# Reading a nanobody interface, swap by swap

Our starting design is a nanobody that meets its target, a bacterial protein with a PD(D/E)XK endonuclease domain, using both its CDR loops and its framework.

Target sequence: MHSLNKGKMGELAVQKSLIEQGYNIYAPVVDSDQVDLVVELTSGTMKRVQIKTVTELKRGTSIEVSLTKYKNTNRIDVVAVYFLPKNIIAYYPYDNSHALSLAITTGKNNQTKNRKWFYSYDRFPEFS

Starting nanobody: EVQLVESGGGLVQPGGSLRLSCAASGRTSSLAFIGWFRQAPGQEREFVALISLRTGITDYSDSAKGRFTISRDNAKNTVYLQMNSLKPEDTGVYFCAAQRRGSPDTFYWGQGTQVTVSS

Predicted complex (target, then binder):
Amino acid sequence: MHSLNKGKMGELAVQKSLIEQGYNIYAPVVDSDQVDLVVELTSGTMKRVQIKTVTELKRGTSIEVSLTKYKNTNRIDVVAVYFLPKNIIAYYPYDNSHALSLAITTGKNNQTKNRKWFYSYDRFPEFS
Amino acid sequence: EVQLVESGGGLVQPGGSLRLSCAASGRTSSLAFIGWFRQAPGQEREFVALISLRTGITDYSDSAKGRFTISRDNAKNTVYLQMNSLKPEDTGVYFCAAQRRGSPDTFYWGQGTQVTVSS
């Protein structure tokens, strides 16, 4: 069996999760490098989502994604990270960083300091 | 705000078992996960196990896999750590910890319960 559709699996998983959370969601008609999905907040505000599918942990402890492509573009509001082996999703409010590291389990050092834990981003973010 | 109270620690011989409990109270509805960390004398706190409150999915450190099981009760305000096949290197203070959804850099910590594995 081909595993060619990991990105599509991530898109479907994120769509399902957002629908379960009660959001109206919209997909782009034209393929874009930046926005995979749009989420309508209860306020009516639209938030742009980039979906990243990850299949392996870095050093067995964390999910790492490069965001350099999106830095200073002002094109995305949320990075949704789908971790395929556990079928779990994190929704990170994008902060114009060039990379994101989300901890899943133990590391060798500083396990409680300066670590963003995957499981704490389990719902679409609140925006003021 | 949120209070976490651990219990169930004690002295046990190598190969023995203990079950730790963490009772969560206060504003618990927005907690994303509850977990356990431990601290041996002279060492930093290290991750042991966690359970996602939304999904029930668990994760364990390498040293805990196969020996420890994290679970929660039907009320979902109490989390347990069943520790089997205990070794002297499991000795330490075990802290219940939680993070609130939307505030991922802030841990709520319990006061800890001592586990001592010694002959």
């Amino acid at each position: 069996m081909h595993s060619l559709n990991k990105g599509k699996m991530g898109e479907l998983a994120v769509q399902k999760s957002l629908i379960e959370q009660g959001y109206n969601i919209y997909a782009p008609v034209v393929d874009s490098d930046q926005v995979d999905l749009v989420v309508e907040l209860t306020s009516g505000t639209m938030k742009r989502v980039q979906i990243k599918t990850v299949t392996e942990l870095k050093r067995g402890t964390s999910i790492e994604v490069s965001l350099t492509k999106y830095k200073n573009t002002n094109r995305i509001d949320v990075v949704a990270v789908y971790f395929l082996p556990k079928n779990i999703i994190a929704y990170y409010p994008y902060d114009n960083s060039h990379a994101l590291s989300l901890a899943i389990t133990t590391g060798k050092n500083n396990q409680t300091k300066n670590r963003k834990w995957f499981y704490s981003y389990d719902r679409f973010p609140e925006f003021s | 705000e949120v209070q976490l109270v651990e219990s169930g620690g004690g002295l046990v011989q190598p190969g023995g078992s203990l079950r730790l409990s963490c009772a969560a109270s206060g504003r618990t509805s927005s907690l994303a996960f509850i977990g356990w960390f431990r601290q041996a004398p002279g060492q930093e706190r290290e991750f042991v196990a966690l359970i996602s409150l939304r999904t029930g999915i668990t994760d364990y450190s390498d040293s805990a896999k196969g020996r420890f099981t994290i679970s929660r009760d039907n009320a979902k305000n109490t989390v347990y750590l069943q520790m089997n096949s205990l070794k002297p290197e499991d000795t330490g203070v075990y802290f219940c910890a939680a993070q609130r959804r939307g505030s991922p850099d802030t841990f709520y910590w319990g006061q800890g319960t001592q586990v001592t594995v010694s002959s």

In this design, aromatic side chains gather around the target's Trp117 and Tyr119, while CDR2 and CDR3 reach the target's stretch from Ser120 to Arg123. Numbering is sequential along each chain and follows no antibody scheme. Every structure and every effect on binding here is computed, not measured.

## 1. Leu50Thr

The binder's Leu50, in CDR2, rests against the target's Trp117 and Tyr119. True or false: Leu50Thr would favor binding.

False; predicted binding is far worse, with no reliable pose. Threonine is shorter and more polar, and probably covers those rings poorly.

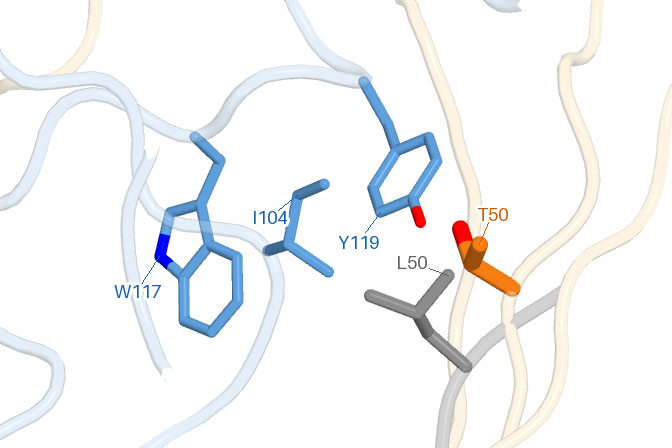
Leu50Thr near the target's Trp117 and Tyr119, with the old side chain gray, the new one orange and target residues blue. These views use one predicted model apiece and draw its polar contacts as dashes; only those that persist from model to model count as bonds in the text.

## 2. Gln99Arg and Asp105Gly

In CDR3, Gln99 hydrogen-bonds to the target's Ser120, and Asp105 grazes its Arg115. True or false: swapping both changes binding very little.

False; predicted binding deteriorates sharply, and the placement becomes uncertain. Arginine may crowd Ser120, or glycine may loosen the loop; this round cannot separate them.

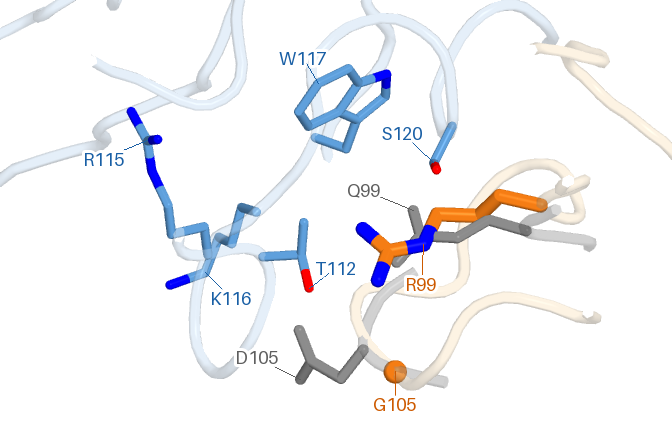
Gln99Arg and Asp105Gly, with the target's Arg115, Trp117 and Ser120.

## 3. Phe33Leu

Phe33, in CDR1, lies against the target's Trp117 and Tyr119. Does the Phe33Leu variant hold on as well as before?

No, it is predicted to hold far less well, with no convincing docked position. Leucine is hydrophobic but lacks the flat face that likely suits these aromatic neighbors.

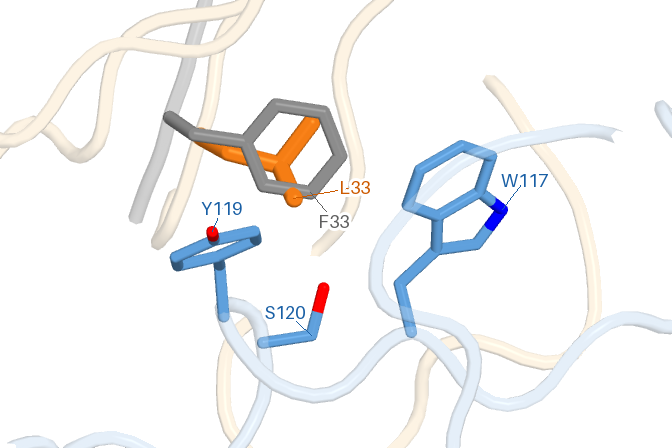
Phe33Leu beside the target's Trp117 and Tyr119.

## 4. Phe33Met

Methionine offers a more flexible replacement for the same ring beside the target's Trp117 and Tyr119. Is Phe33Met deleterious?

Yes, severely so in the prediction, which finds no trustworthy pose. Two failed hydrophobic substitutes suggest that the ring's shape matters.

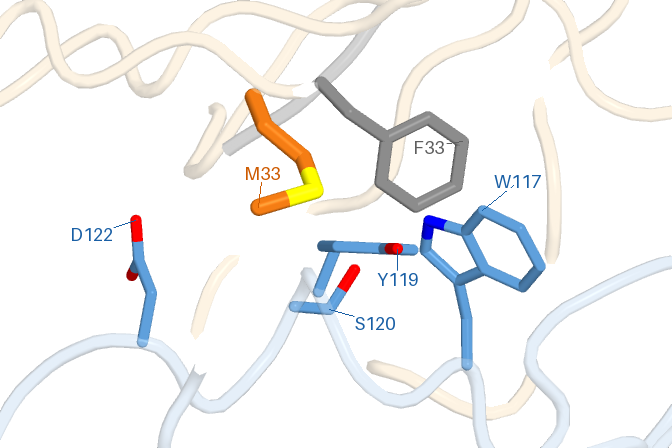
Phe33Met with the target's Trp117, Tyr119 and Ser120.

## 5. Ala32Arg and Ser52Asn

Ala32 in CDR1 sits against the target's Ser120, and Ser52 in CDR2 brushes its Tyr119. What happens when the binder carries both swaps?

Predicted binding falls steeply, leaving the complex ill-defined. Both side chains grow and may run out of room, but neither can be blamed individually.

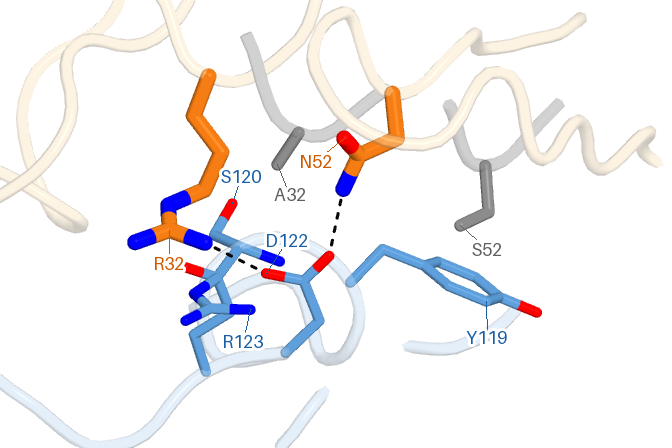
Ala32Arg and Ser52Asn near the target's Tyr119 and Ser120.

## 6. Ile57Glu

Ile57, in CDR2, leans on Ile88 in a target strand. Pick the word for Ile57Glu's binding: stronger or weaker?

Much weaker, as modelled, and no dependable pose emerges. A carboxylate probably pays to shed water against this hydrocarbon contact, even with the target's Lys86 nearby.

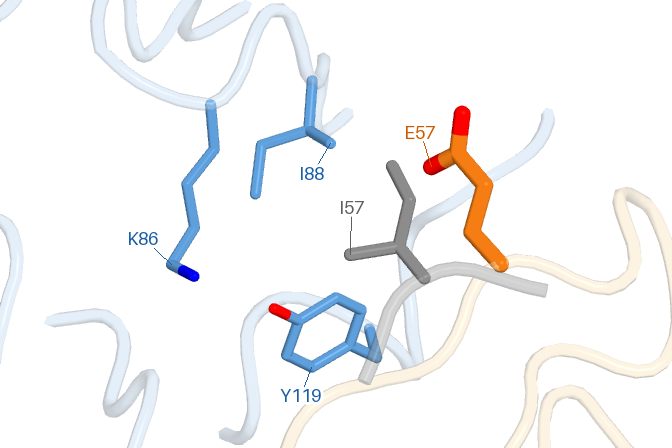
Ile57Glu with the target's Lys86 and Ile88.

## 7. Phe107Val

Phe107, in CDR3, nestles against the target's Thr112 and Trp117. True or false: Phe107Val would favor binding.

False; the prediction strongly disfavors it and cannot place the binder securely. Valine is likely too short to span both residues.

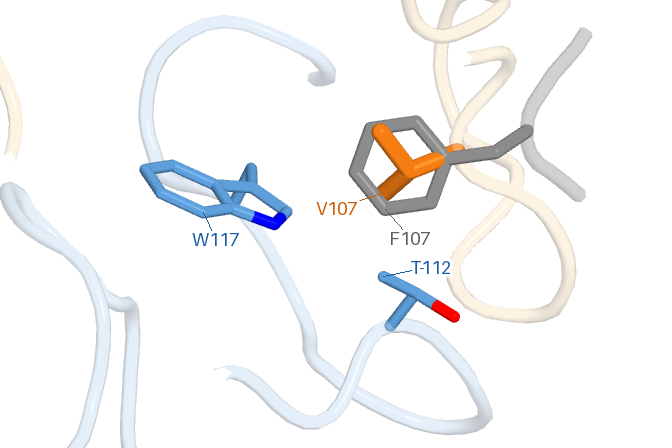
Phe107Val beside the target's Thr112 and Trp117.

## 8. Arg101Phe

Arg101, in CDR3, forms a salt bridge with the target's Asp122 but also presses against its like-charged Arg123. True or false: Arg101Phe changes binding very little.

False; predicted binding deteriorates. The ring touches the target's Ser120, Tyr121, Arg123 and Pro125, and binder Ser52 gains a hydrogen bond to Asp122. But the salt bridge goes, as do backbone hydrogen bonds from the framework's Phe47 and Tyr60. A bulky, nonpolar group seems a poor match for this polar spot.

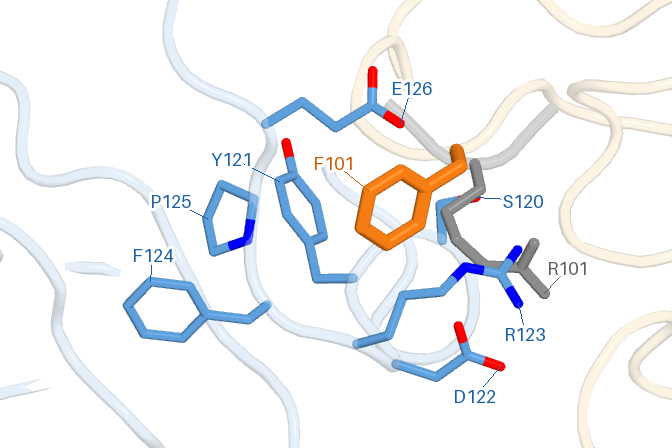
Arg101Phe along the target's stretch from Ser120 to Glu126.

## 9. Phe107His

Histidine would keep a ring where Phe107 meets the target's Thr112 and Trp117. Does Phe107His hold on as well as before?

No, its predicted hold is much poorer, and its position is uncertain. A smaller, polar ring apparently cannot replace phenylalanine's broad hydrophobic surface.

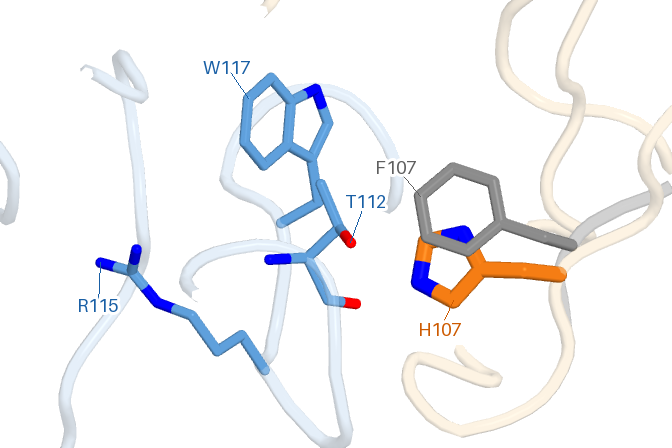
Phe107His with the target's Thr112, Arg115 and Trp117.

## 10. Gln99Lys

This time Gln99, the hydrogen-bond partner of the target's Ser120, changes alone. Is Gln99Lys deleterious?

Yes, the predicted loss is large, with no credible pose. Together with round 2, this suggests that long, positive side chains fit badly here, perhaps because the target's Arg115 is nearby.

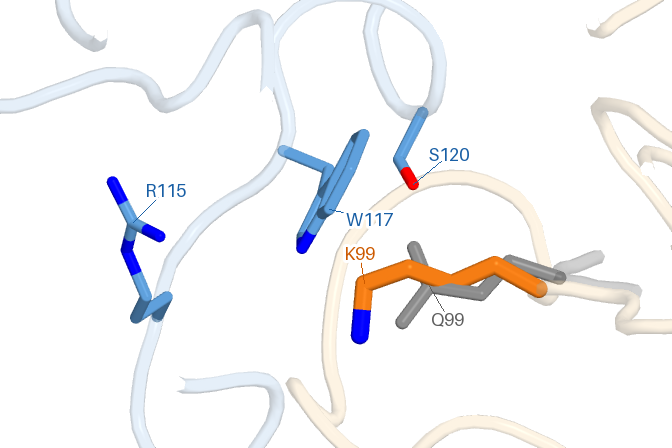
Gln99Lys near the target's Arg115, Trp117 and Ser120.

## 11. Arg54Tyr

Arg54, in CDR2, lies against the target's Asp122 and Arg123 and hydrogen-bonds to Asp122's backbone. What happens to binding with Arg54Tyr?

Predicted binding improves, making this the best design so far. Tyr54 settles against the target's Gln21 and Arg123, plausibly because a neutral ring suits an arginine better than another positive charge does. Elsewhere, binder Ser52 bonds to Asp122, Phe33 reaches Ser120, and Phe47's backbone trades the target's Gln111 for its Thr106, while Tyr60 loses its backbone bond.

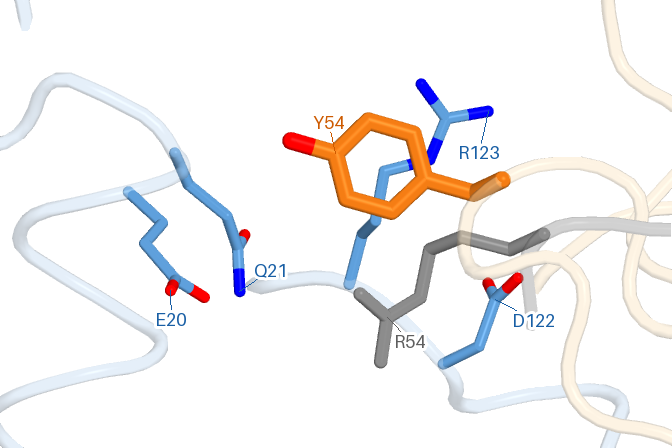
Arg54Tyr with the target's Gln21, Asp122 and Arg123.

## 12. Thr106Asp

We now build on Tyr54. The binder's own Thr106, in CDR3, makes no lasting target contact. Is binding stronger or weaker with Thr106Asp?

Neither; the prediction is about equal, and the swap is set aside. Asp106 only skims the target's Lys113 and Asn114, probably too loosely for its charge to help, and binder Phe33 loses contact with Trp117.

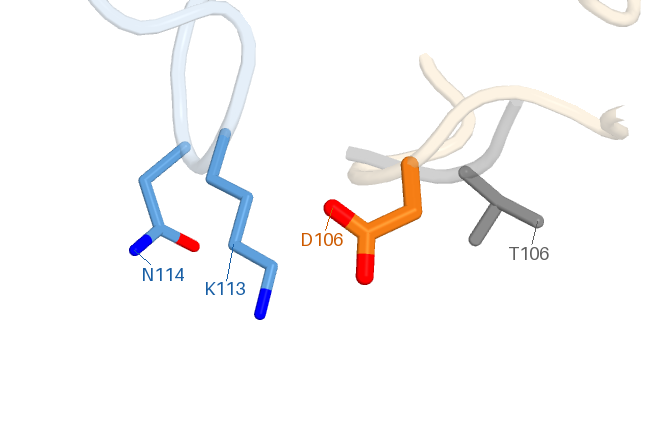
Thr106Asp near the target's Lys113 and Asn114.

## 13. Ser29Tyr

Ser29, in CDR1, has no consistent contact with the target. True or false: Ser29Tyr would favor binding.

False; predicted binding is far worse. Tyr29 finds no steady partner either, yet binder Phe33, Phe37 and Phe47 each lose an interaction. Local contacts don't explain this; the loop's shape may have changed.

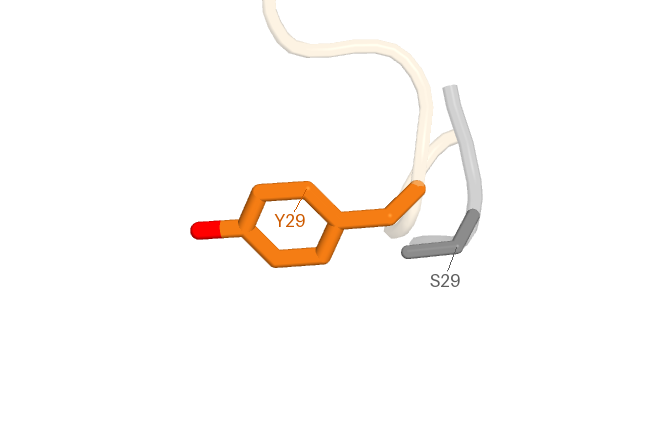
Ser29Tyr, with no target residue close enough to draw.

## 14. Phe33Gln and Arg101Leu

Phe33 now touches the target's Trp117, Tyr119 and Ser120. Arg101 still abuts Arg123, but its salt bridge is now with the target's Glu126. True or false: this pair of swaps changes binding very little.

False; predicted binding drops heavily, with no reliable arrangement. Earlier rounds make the lost ring a suspect, but leucine's share is unknown.

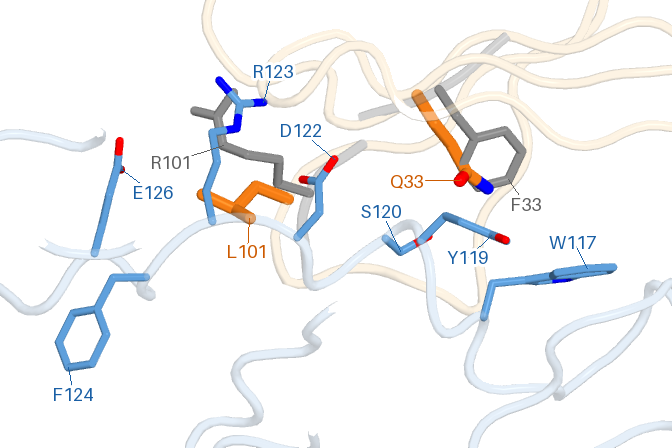
Phe33Gln and Arg101Leu with the target's Trp117, Tyr119, Arg123 and Glu126.

## 15. Phe107Asn

Phe107 still covers the target's Thr112 and Trp117. Does Phe107Asn hold on as well as the best design so far?

No, it is predicted to hold much less well. Asn107 makes no stable contact, and binder Phe47 slips off Trp117, although Pro104 gains a backbone hydrogen bond to the target's Arg115. Like valine and histidine, asparagine probably offers too little nonpolar surface.

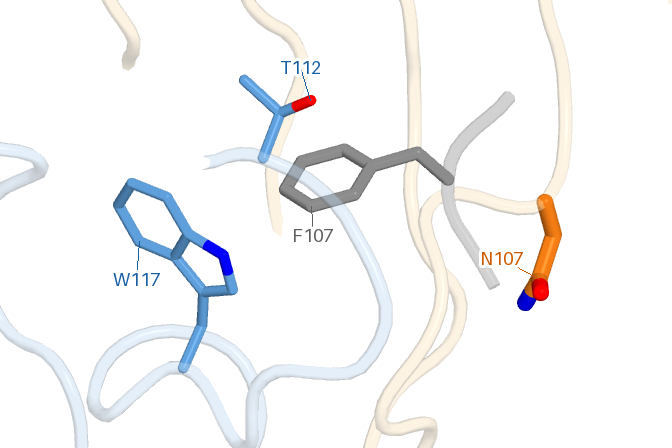
Phe107Asn beside the target's Thr112 and Trp117.

## 16. Arg101Ser and Thr106Asp

Arg101 pairs with the target's Glu126 while crowding its Arg123, and binder Thr106 lacks a steady partner. Is swapping both deleterious?

No, it is predicted to be advantageous, and both swaps carry forward. Ser101 hydrogen-bonds to the target's Asp122 and Arg123, though Ser52 loses its Asp122 bond. Asp106 again only grazes Lys113 and Asn114. Since Thr106Asp alone was neutral, serine probably drives the gain. Unlike phenylalanine, it removes the like-charge contact while staying small and polar.

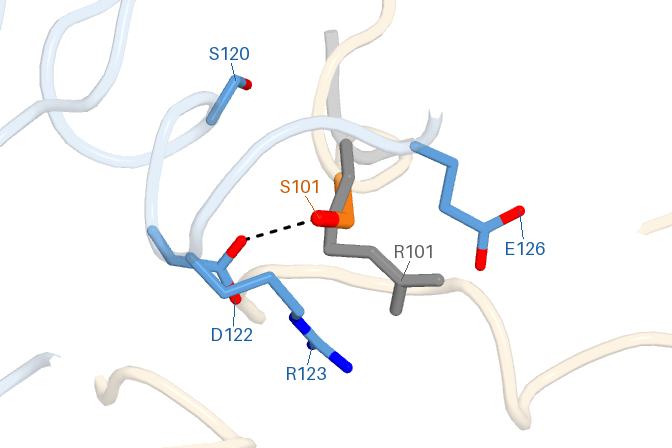
Arg101Ser with the target's Asp122, Arg123 and Glu126.

## 17. Gln99Asn

In the best design so far, Gln99 rests on the target's Trp117 and Ser120 and hydrogen-bonds to the latter. What happens to binding with Gln99Asn?

Predicted binding improves, and the swap is kept. Asn99 retains the Ser120 bond without leaning on Trp117, and binder Asp106 now sits against the target's Lysls113. A shorter neutral amide may fit more easily where lysine and arginine fared badly.

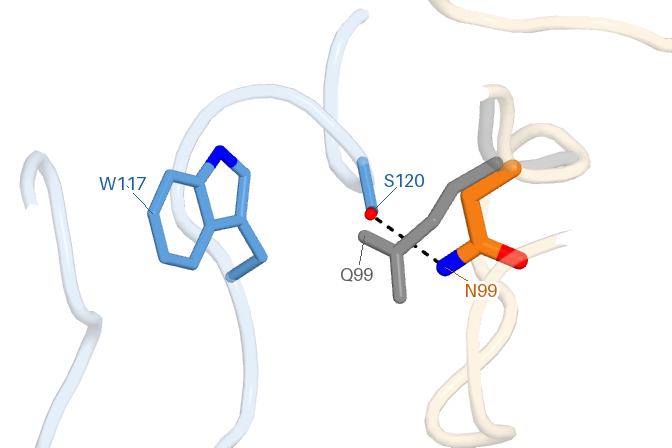
Gln99Asn with the target's Trp117 and Ser120.

## What this target wants

The best design overall carries Arg54Tyr, Gln99Asn, Arg101Ser and Thr106Asp. It has a confidently modelled interface and is predicted to bind far better than the start.

Final nanobody: EVQLVESGGGLVQPGGSLRLSCAASGRTSSLAFIGWFRQAPGQEREFVALISLYTGITDYSDSAKGRFTISRDNAKNTVYLQMNSLKPEDTGVYFCAANRSGSPDDFYWGQGTQVTVSS

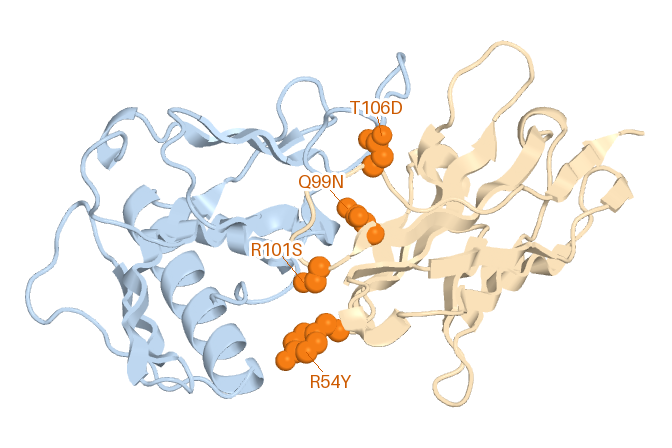
The final complex, with the target pale blue, the binder pale orange and the changed side chains as orange spheres.

The predictions favor keeping the hydrophobic core: phenylalanine at binder positions 33 and 107 and leucine at 50, covering the target's Thr112, Trp117 and Tyr119, plus Ile57 against its Ile88. The framework's Phe37, Phe47 and Trp109 also contribute contacts, as does Asp59 with the target's Lys86 and Tyr119, though none of these was varied.

Along the target's Ser120 to Arg123, the predictions favor neutral partners: tyrosine at binder position 54, a short amide at 99 and a small hydroxyl at 101. Aspartate at 106 is tolerated, with no clear benefit of its own.

They disfavor smaller or more polar core residues, a negative charge at 57, long positive side chains at 99, phenylalanine at 101, and enlarging 32 and 52 together. Even tyrosine at 29, away from the target, carries a large predicted cost.